# Nanobody variants against an archaeal CBS domain-containing protein

Target, a CBS domain-containing protein from Archaea: MSGMTLAREMMTAPVVTLEEDMTLREATVTMARRKVSGAPVMDREGRLVGVLSESDILEEAMRKVGHEVGCRSLSFLALPYERIVRNEEVCRRFSEVGDVKVGDIMNDEVIAINGDDEAEKALETMVRFEVNRLPVIDDDGRLIGIISRQDIMWSLCRTLQAGCEKPSVMWR

Starting nanobody (VHH), numbered sequentially: QVQLVESGGGLVRTGGSLRLSCAASGSVRGFPRVKWYRQAPGLQREWIATIRRRGRVSYASSVEGRFTGSRENEETVYLYLNNLEPEDTAVYYCEVYRSRTKESYWGQGTQVTVSS

Backbone model:
Amino acid sequence: MSGMTLAREMMTAPVVTLEEDMTLREATVTMARRKVSGAPVMDREGRLVGVLSESDILEEAMRKVGHEVGCRSLSFLALPYERIVRNEEVCRRFSEVGDVKVGDIMNDEVIAINGDDEAEKALETMVRFEVNRLPVIDDDGRLIGIISRQDIMWSLCRTLQAGCEKPSVMWR
Amino acid sequence: QVQLVESGGGLVRTGGSLRLSCAASGSVRGFPRVKWYRQAPGLQREWIATIRRRGRVSYASSVEGRFTGSRENEETVYLYLNNLEPEDTAVYYCEVYRSRTKESYWGQGTQVTVSS
């Protein structure tokens, strides 16, 4: 009956967060330095207001760069960036993407779970809402961690055999 | 199904003011962020403001200080246009983007005309 793993026991903590008023340039640097491909987004009051992923940044870049008429038809994703770095027009448009604010493009339909919820509910929630990352909050609504599909897999590994531990680097 | 209706446009003299509204109907789960755009004849659509779910607003530099966005409630946002100039003449649109479905919903637009 008891012995079910809780969300707080499987989550990654401390969690790397972003601020909704950060620029995408700042967010990209933070995510790269902290080796995360997605992060919860907080407002000035410390409330969870969204989630930003690398995909969200890339989609915004594609919207602004890929639709430019009369420009070189080079996608910065299709060519090595260093080979087109001297193109001032591409660099200017890329710089404009960097000025966009996190809060303007993030996923603001946040799905979260309580740290005291069982791991089964975390998995069910991820499947039901088709999310790859699930922020974990406490009873006061404060962010205390994040669960990825990888965290679930390591939780299962620990259940099946002793000595399983997550690598210290999540991003590869 | 989300439907958006812009209203509040009209003819105004240079230096005048208007209040645009964007109202949503249908099933909207916690009315998400709303973006305002405008499109002058022969030009590309220009982003001008984003009103976030909790009311914080971002502005394009071209309108900052003159335009003010606000969220009235879960179904309605406003854009106050102040100190209007002829260059502000355009059709103004609101957009709601559903991040889970990656779908954009647009209104029909409301015409703003600023006479000299």

All structures and binding outcomes here are computer predictions, not measurements.

## CDR2 and the target's Glu20–Asp21 loop

The first variant is R52K+S99A. Its predicted affinity is far lower than that of the starting design, and the complex cannot be modelled reliably. The binder's original Arg52 in CDR2 forms salt bridges with the target's Glu20, Asp21 and Asp104, while Ser99 in CDR3 hydrogen-bonds to the target's Asn107. Lysine may be too short to span those acids, but alanine also removes a hydroxyl, so either mutation could be responsible.

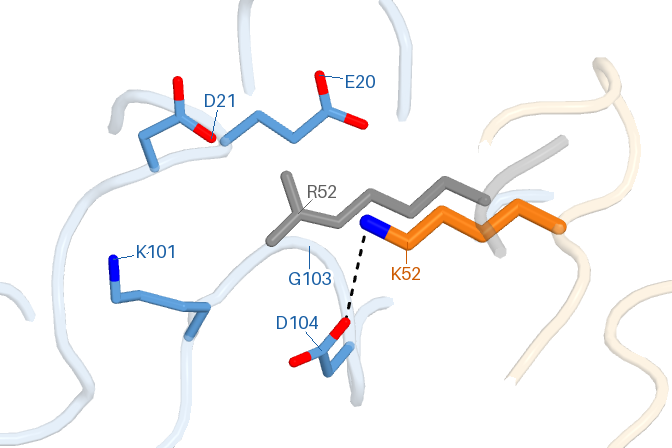
R52K beside the target's Glu20, Asp21 and Asp104, with the old side chain gray, the new one orange and target residues blue. Here and below, any dashes link polar atoms that lie close in one sampled model; only those that persist from model to model count as bonds in the text.

With R52L+R100S installed, the nanobody is predicted to be a far poorer binder, again without a dependable binding geometry. Leucine cannot form Arg52's salt bridges, and serine lacks the length that lays CDR3's Arg100 against the target's Glu109 and Phe129. Both variants so far remove Arg52, which suggests that it matters.

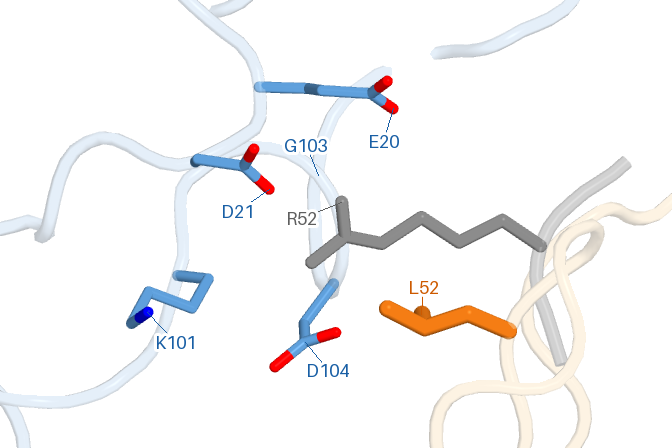
R52L with the target's Glu20, Asp21, Gly103 and Asp104.

The predicted effect of R54D+R56G on binding is strongly detrimental, and the binder's placement becomes uncertain. In CDR2, Arg54 rests on the target's Val49 and Arg56 pairs with its Asp21. These arginines also lie near the target's Arg47 and Arg44, respectively, but any relief from repulsion seems outweighed by the loss of their contacts. The starting design remains the running best.

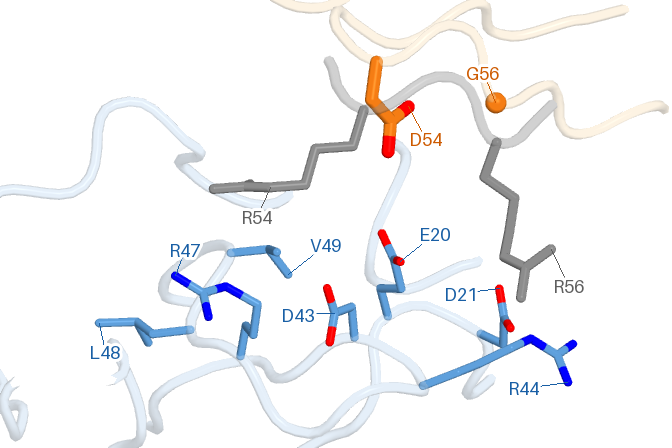
R54D+R56G among the target's Asp21, Arg44, Arg47 and Val49.

## The CDR1, CDR2 and CDR3 margins

The next variant is R29D+Y97R. Predicted affinity improves, and it becomes the running best. Position 29 in CDR1 makes no lasting contact before or after. In CDR3, Tyr97 only grazes the target's Glu59, whereas Arg97 lies against the target's Arg63, a like charge. The binder's Arg33 gains a hydrogen bond to the target's Gly103 backbone and Lys102 settles against Glu59, while Arg100 pulls away from Glu109 and Phe129. These mixed changes do not clearly explain the gain.

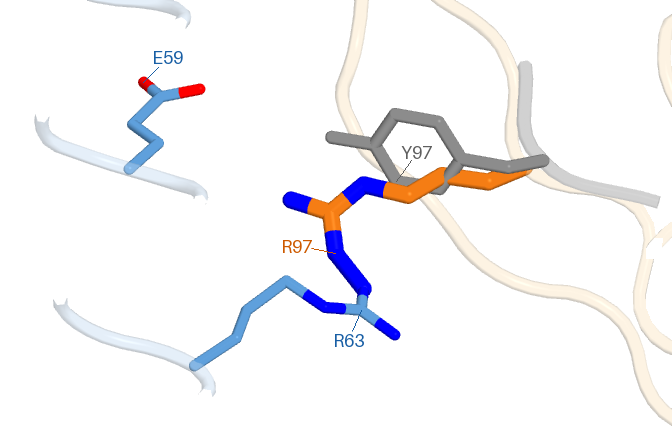
Y97R beside the target's Glu59 and Arg63.

With V28I+F31L+R56S installed, the nanobody is predicted to be a better binder, and all three mutations are carried forward. The CDR1 positions, 28 and 31, stay clear of the target. Ser56 exchanges arginine's salt bridge with the target's Asp21 for a hydrogen bond to Glu20 and removes a positive charge near Arg44. A small polar side chain plausibly suits this mixed-charge edge, although the CDR1 mutations may contribute indirectly.

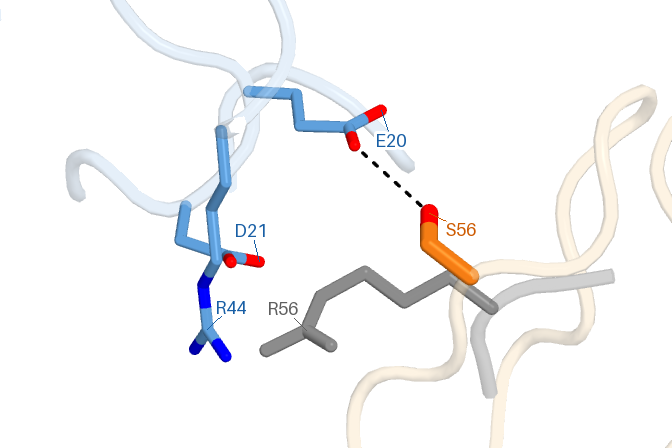
R56S with the target's Glu20, Asp21 and Arg44.

## The target's Gly103–Glu109 segment

The predicted effect of E95R+S99N+R100F, all in CDR3, is strongly unfavorable, and no trustworthy complex emerges. In the running best, Ser99 fits against the target's Asn107–Glu109 loop and hydrogen-bonds to Asp108 and Glu109, while Glu95 and Arg100 make only glancing contacts. Asparagine may disturb the serine's bonds, and Arg95 would put another positive charge near the target's Arg63.

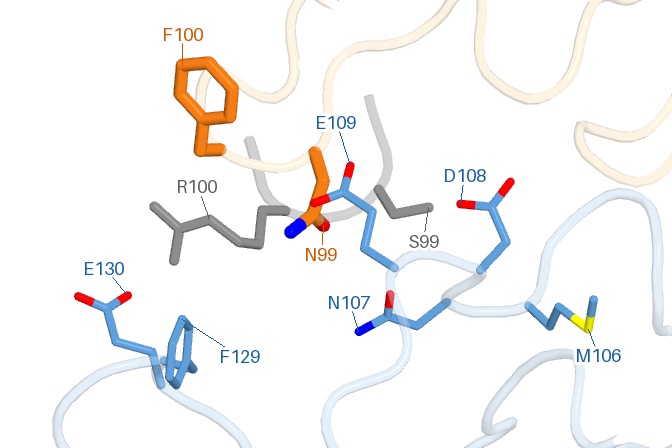
S99N+R100F laid onto the earlier design's pose, with the target's Asn107, Asp108, Glu109 and Phe129.

Next comes R33L+V57T. Predicted affinity falls. Arg33 in CDR1 hydrogen-bonds to the backbone of the target's Gly103, Asp104 and Met106 and forms a salt bridge with Asp108. Leucine, which has no polar group, keeps only a nonpolar contact with Asp104. Thr57 in CDR2 merely brushes the target's Asp21, so the lost arginine network is the likelier cause, despite new salt bridges elsewhere.

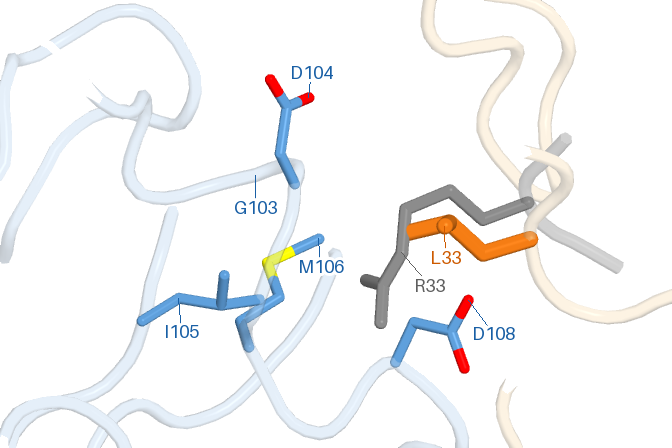
R33L against the target's Gly103, Asp104, Met106 and Asp108.

With R53T+E95N installed, the nanobody is predicted to bind about as well as the running best, which stays unchanged. In CDR2, Thr53 replaces a salt bridge to the target's Asp108 with a hydrogen bond to the same residue. Asn95 gives up only a faint contact with the target's Arg63, and the binder's Lys102 loses its pairing with Asp56. A neutral hydrogen-bond donor appears adequate at position 53 here.

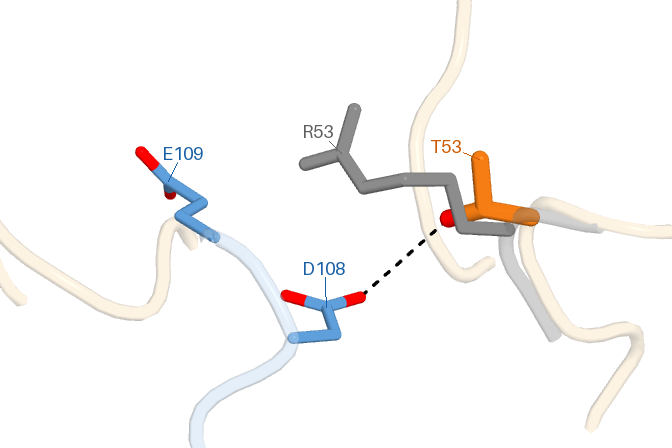
R53T beside the target's Asp108 and Glu109.

The predicted effect of R33Q+R97Y is a large loss of binding. Gln33 still hydrogen-bonds to the target's Gly103 backbone and reaches Asp108 through its own backbone, but the salt bridge and the bonds to Asp104 and Met106 disappear. Tyr97 returns to its slight contact with the target's Glu59, and the binder's Ser99 loses its bonds to Asp108. Polarity alone may not replace Arg33, though the reversion at 97 could share the blame.

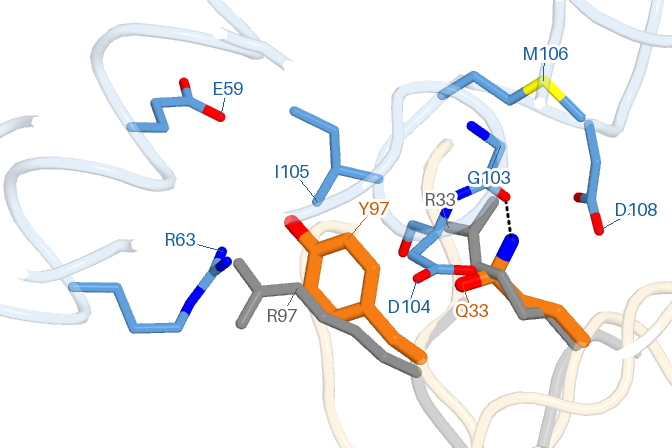
R33Q+R97Y with the target's Glu59, Arg63, Gly103, Asp104 and Asp108.

The following variant is L31M+R33I+R97Y. Predicted affinity is lower. Met31 stays off the target, Tyr97 again skims the target's Glu59, and Ile33 leans on Asp108 with none of arginine's polar bonds. The binder's Ser99 also loses its hold on Glu109. The contacts do not explain why this loses less than the glutamine variant.

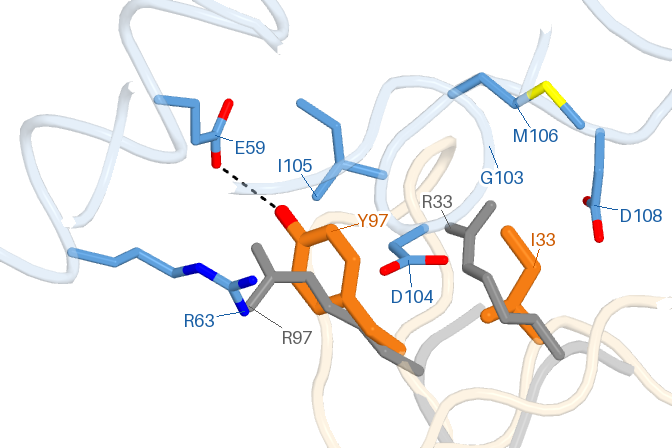
R33I+R97Y with the target's Glu59, Arg63, Asp104 and Asp108.

With R53K+S99D installed, the nanobody is predicted to be a much weaker binder. Lys53 touches the target's Asp108 but no longer forms the salt bridge. Asp99 keeps contact with Asn107 and the Asp108 backbone, yet places a negative charge beside both Asp108 and Glu109. Since an earlier variant tolerates losing the salt bridge at 53, repulsion at 99 is the more probable cause.

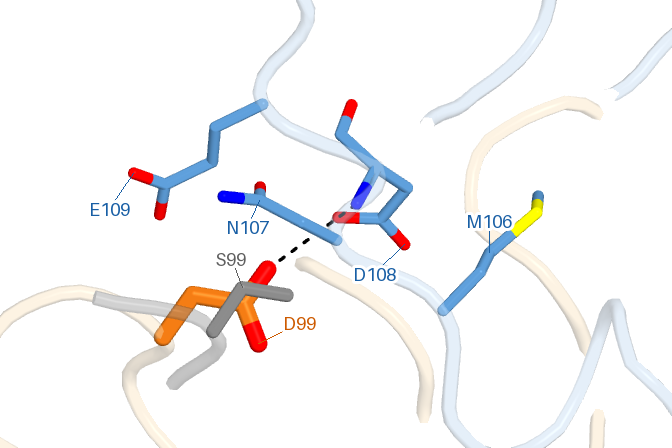
S99D beside the target's Asn107, Asp108 and Glu109.

## CDR3 and the target's Asp56–Arg63 helix

The predicted effect of R54F+K102Y on binding is roughly neutral, and the variant is not carried forward. Phe54 lies on the target's Val49 and removes the like charge near Arg47. Tyr102 trades lysine's salt bridges with the target's Asp56 and Glu59 for close contact with both and a hydrogen bond to Asp56. The binder's Arg97 now pairs with Glu59, while Arg33 and Ser99 each give up a hydrogen bond. Gains and losses appear to balance.

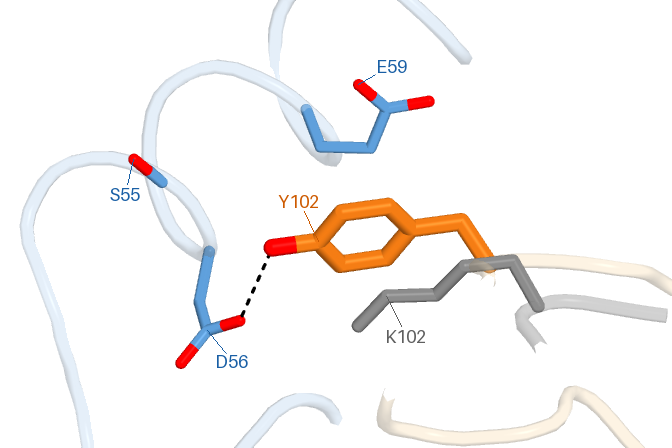
K102Y against the target's Ser55, Asp56 and Glu59.

The next variant is P32G+S99R. Predicted affinity rises, making it the running best. Arg99 gives up serine's bonds to the target's Asp108 and Glu109, stays against Asn107, and reaches a salt bridge with Asp56, which the binder's Lys102 releases. Arg53 adds a salt bridge to Glu109 as Arg98 loses its own. A long cation plausibly suits this acidic surface better than the shorter residues tried. Gly32 makes no stable contact but may loosen CDR1 beside Arg33, so the credit cannot be assigned.

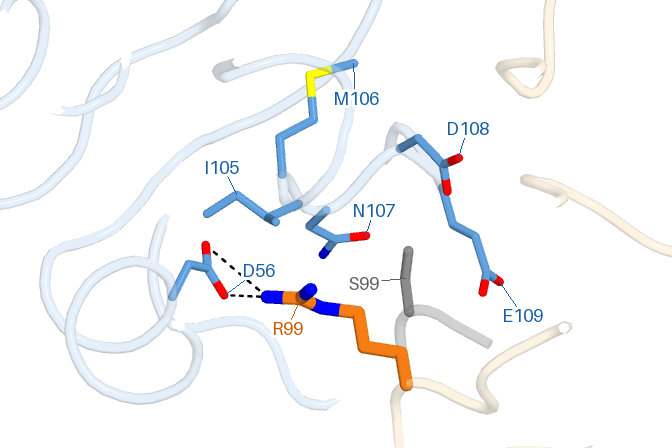
S99R with the target's Asp56, Asn107, Asp108 and Glu109.

## Around the target's Asp104 and Val49

With R33W+T50I installed, the nanobody is predicted to be a far inferior binder, with no well-defined position on the target. Tryptophan is bulky and uncharged, a poor match for the backbone oxygens and carboxylate that surround Arg33. Thr50 in CDR2 sits against the target's Asp104, so isoleucine adds a second hydrophobic group beside that acid.

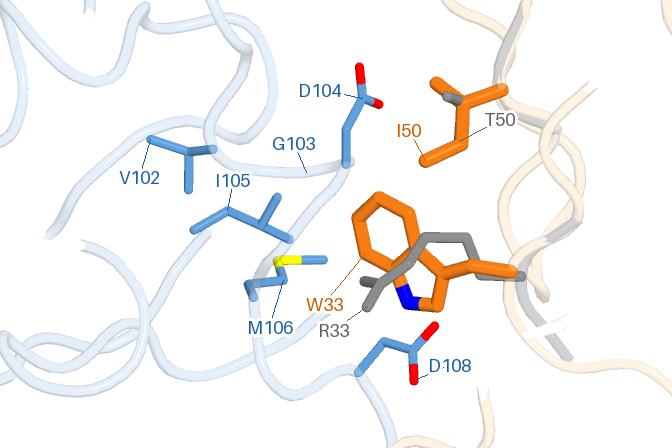
R33W+T50I laid onto the earlier design's pose, with the target's Gly103, Asp104, Met106 and Asp108.

The predicted effect of R33L+T50N+R97K is severely detrimental. Leu33 hardly reaches the target's Asp104 and Asp108, and Lys97 leaves Arg63 without finding another partner. Asn50 adds a hydrogen bond to Asp104, which apparently cannot make up for the missing Arg33 network.

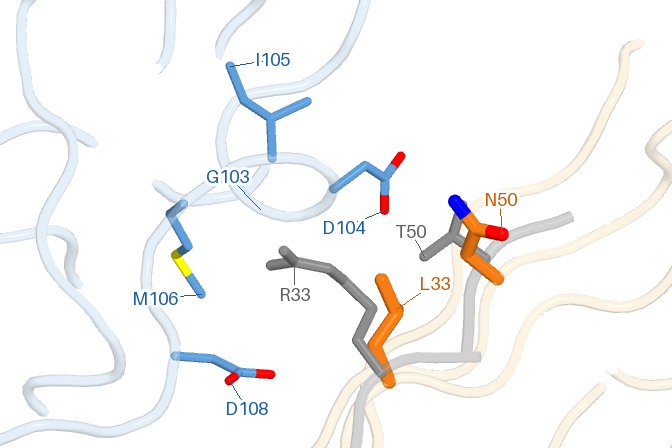
R33L+T50N with the target's Gly103, Asp104, Met106 and Asp108.

Next is R54G+R99S. Predicted affinity drops sharply, and the modelled complex is unreliable. Glycine has no side chain to cover the target's Val49, and serine is too short for the salt bridge to Asp56. Earlier running bests carry Ser99, so that reversion alone seems unlikely to account for so large a drop. The results with arginine, phenylalanine, aspartate and glycine together suggest that position 54 needs bulk.

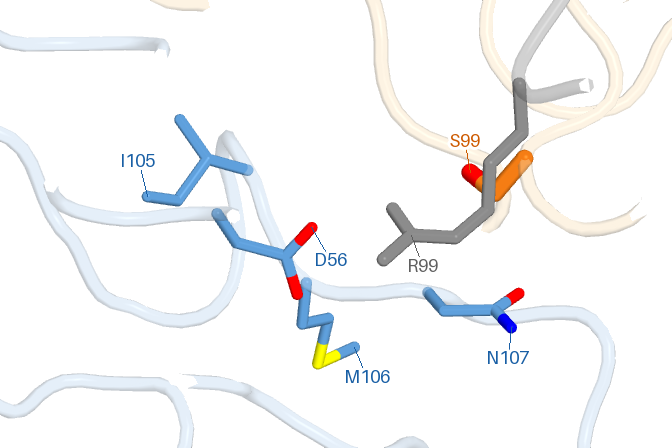
R99S with the target's Asp56, Met106 and Asn107.

With R33L+S56N installed, the nanobody is predicted to be a weaker binder. Asn56 preserves the hydrogen bond to the target's Glu20, whereas Leu33 again retains only a contact with Asp104. New polar contacts from the binder's Tyr37, Thr50 and Arg54 do not restore the predicted affinity, which points once more to the loss of Arg33.

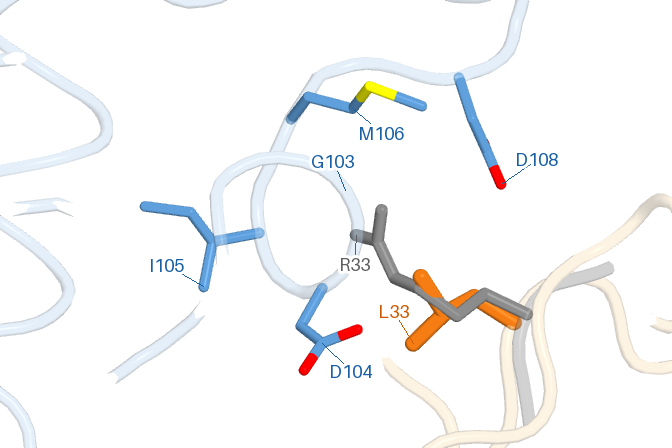
R33L with the target's Gly103, Asp104, Ile105, Met106 and Asp108.

## The whole interface

The best design overall carries V28I+R29D+F31L+P32G+R56S+Y97R+S99R. It is predicted to bind far better than the starting nanobody, and its interface is modelled with confidence.

Final sequence: QVQLVESGGGLVRTGGSLRLSCAASGSIDGLGRVKWYRQAPGLQREWIATIRRRGSVSYASSVEGRFTGSRENEETVYLYLNNLEPEDTAVYYCEVRRRRTKESYWGQGTQVTVSS

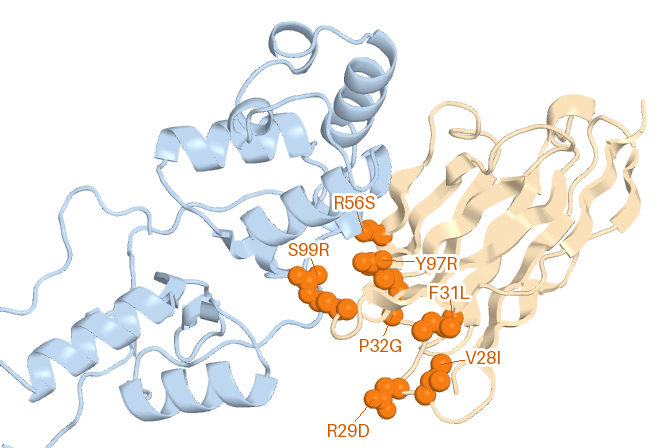
The final complex, with the target pale blue, the binder pale orange and the side chains that differ from the start as orange spheres.

The predictions favor a binder that meets this largely acidic surface with long, positively charged side chains. At the center, Arg33 binds the target's Gly103, Asp104 and Met106 backbone and its Asp108, while Arg52 bridges Glu20, Asp21 and Asp104. Every variant replacing either arginine has lower predicted affinity, although none changes it alone. The binder's Lys35, Thr50 and Ser58 complete the contacts around Asp104.

Around this core, the predictions favor arginine at binder position 99 to reach the target's Asp56, and a small polar residue at 56 to hydrogen-bond with Glu20. Position 54 appears to need a large side chain, arginine or phenylalanine, over Val49. Arg53 pairs with the target's Asp108 and Glu109, Lys102 with Glu59, and Glu95 with Arg63, though neutral polar replacements at these three positions are tolerated in an earlier design. Arg97 accompanies better predictions for reasons its contacts leave unclear.

The predictions disfavor uncharged residues at 33, lysine or leucine at 52, glycine or aspartate at 54, and a negative charge at 99 beside the target's Asp108 and Glu109.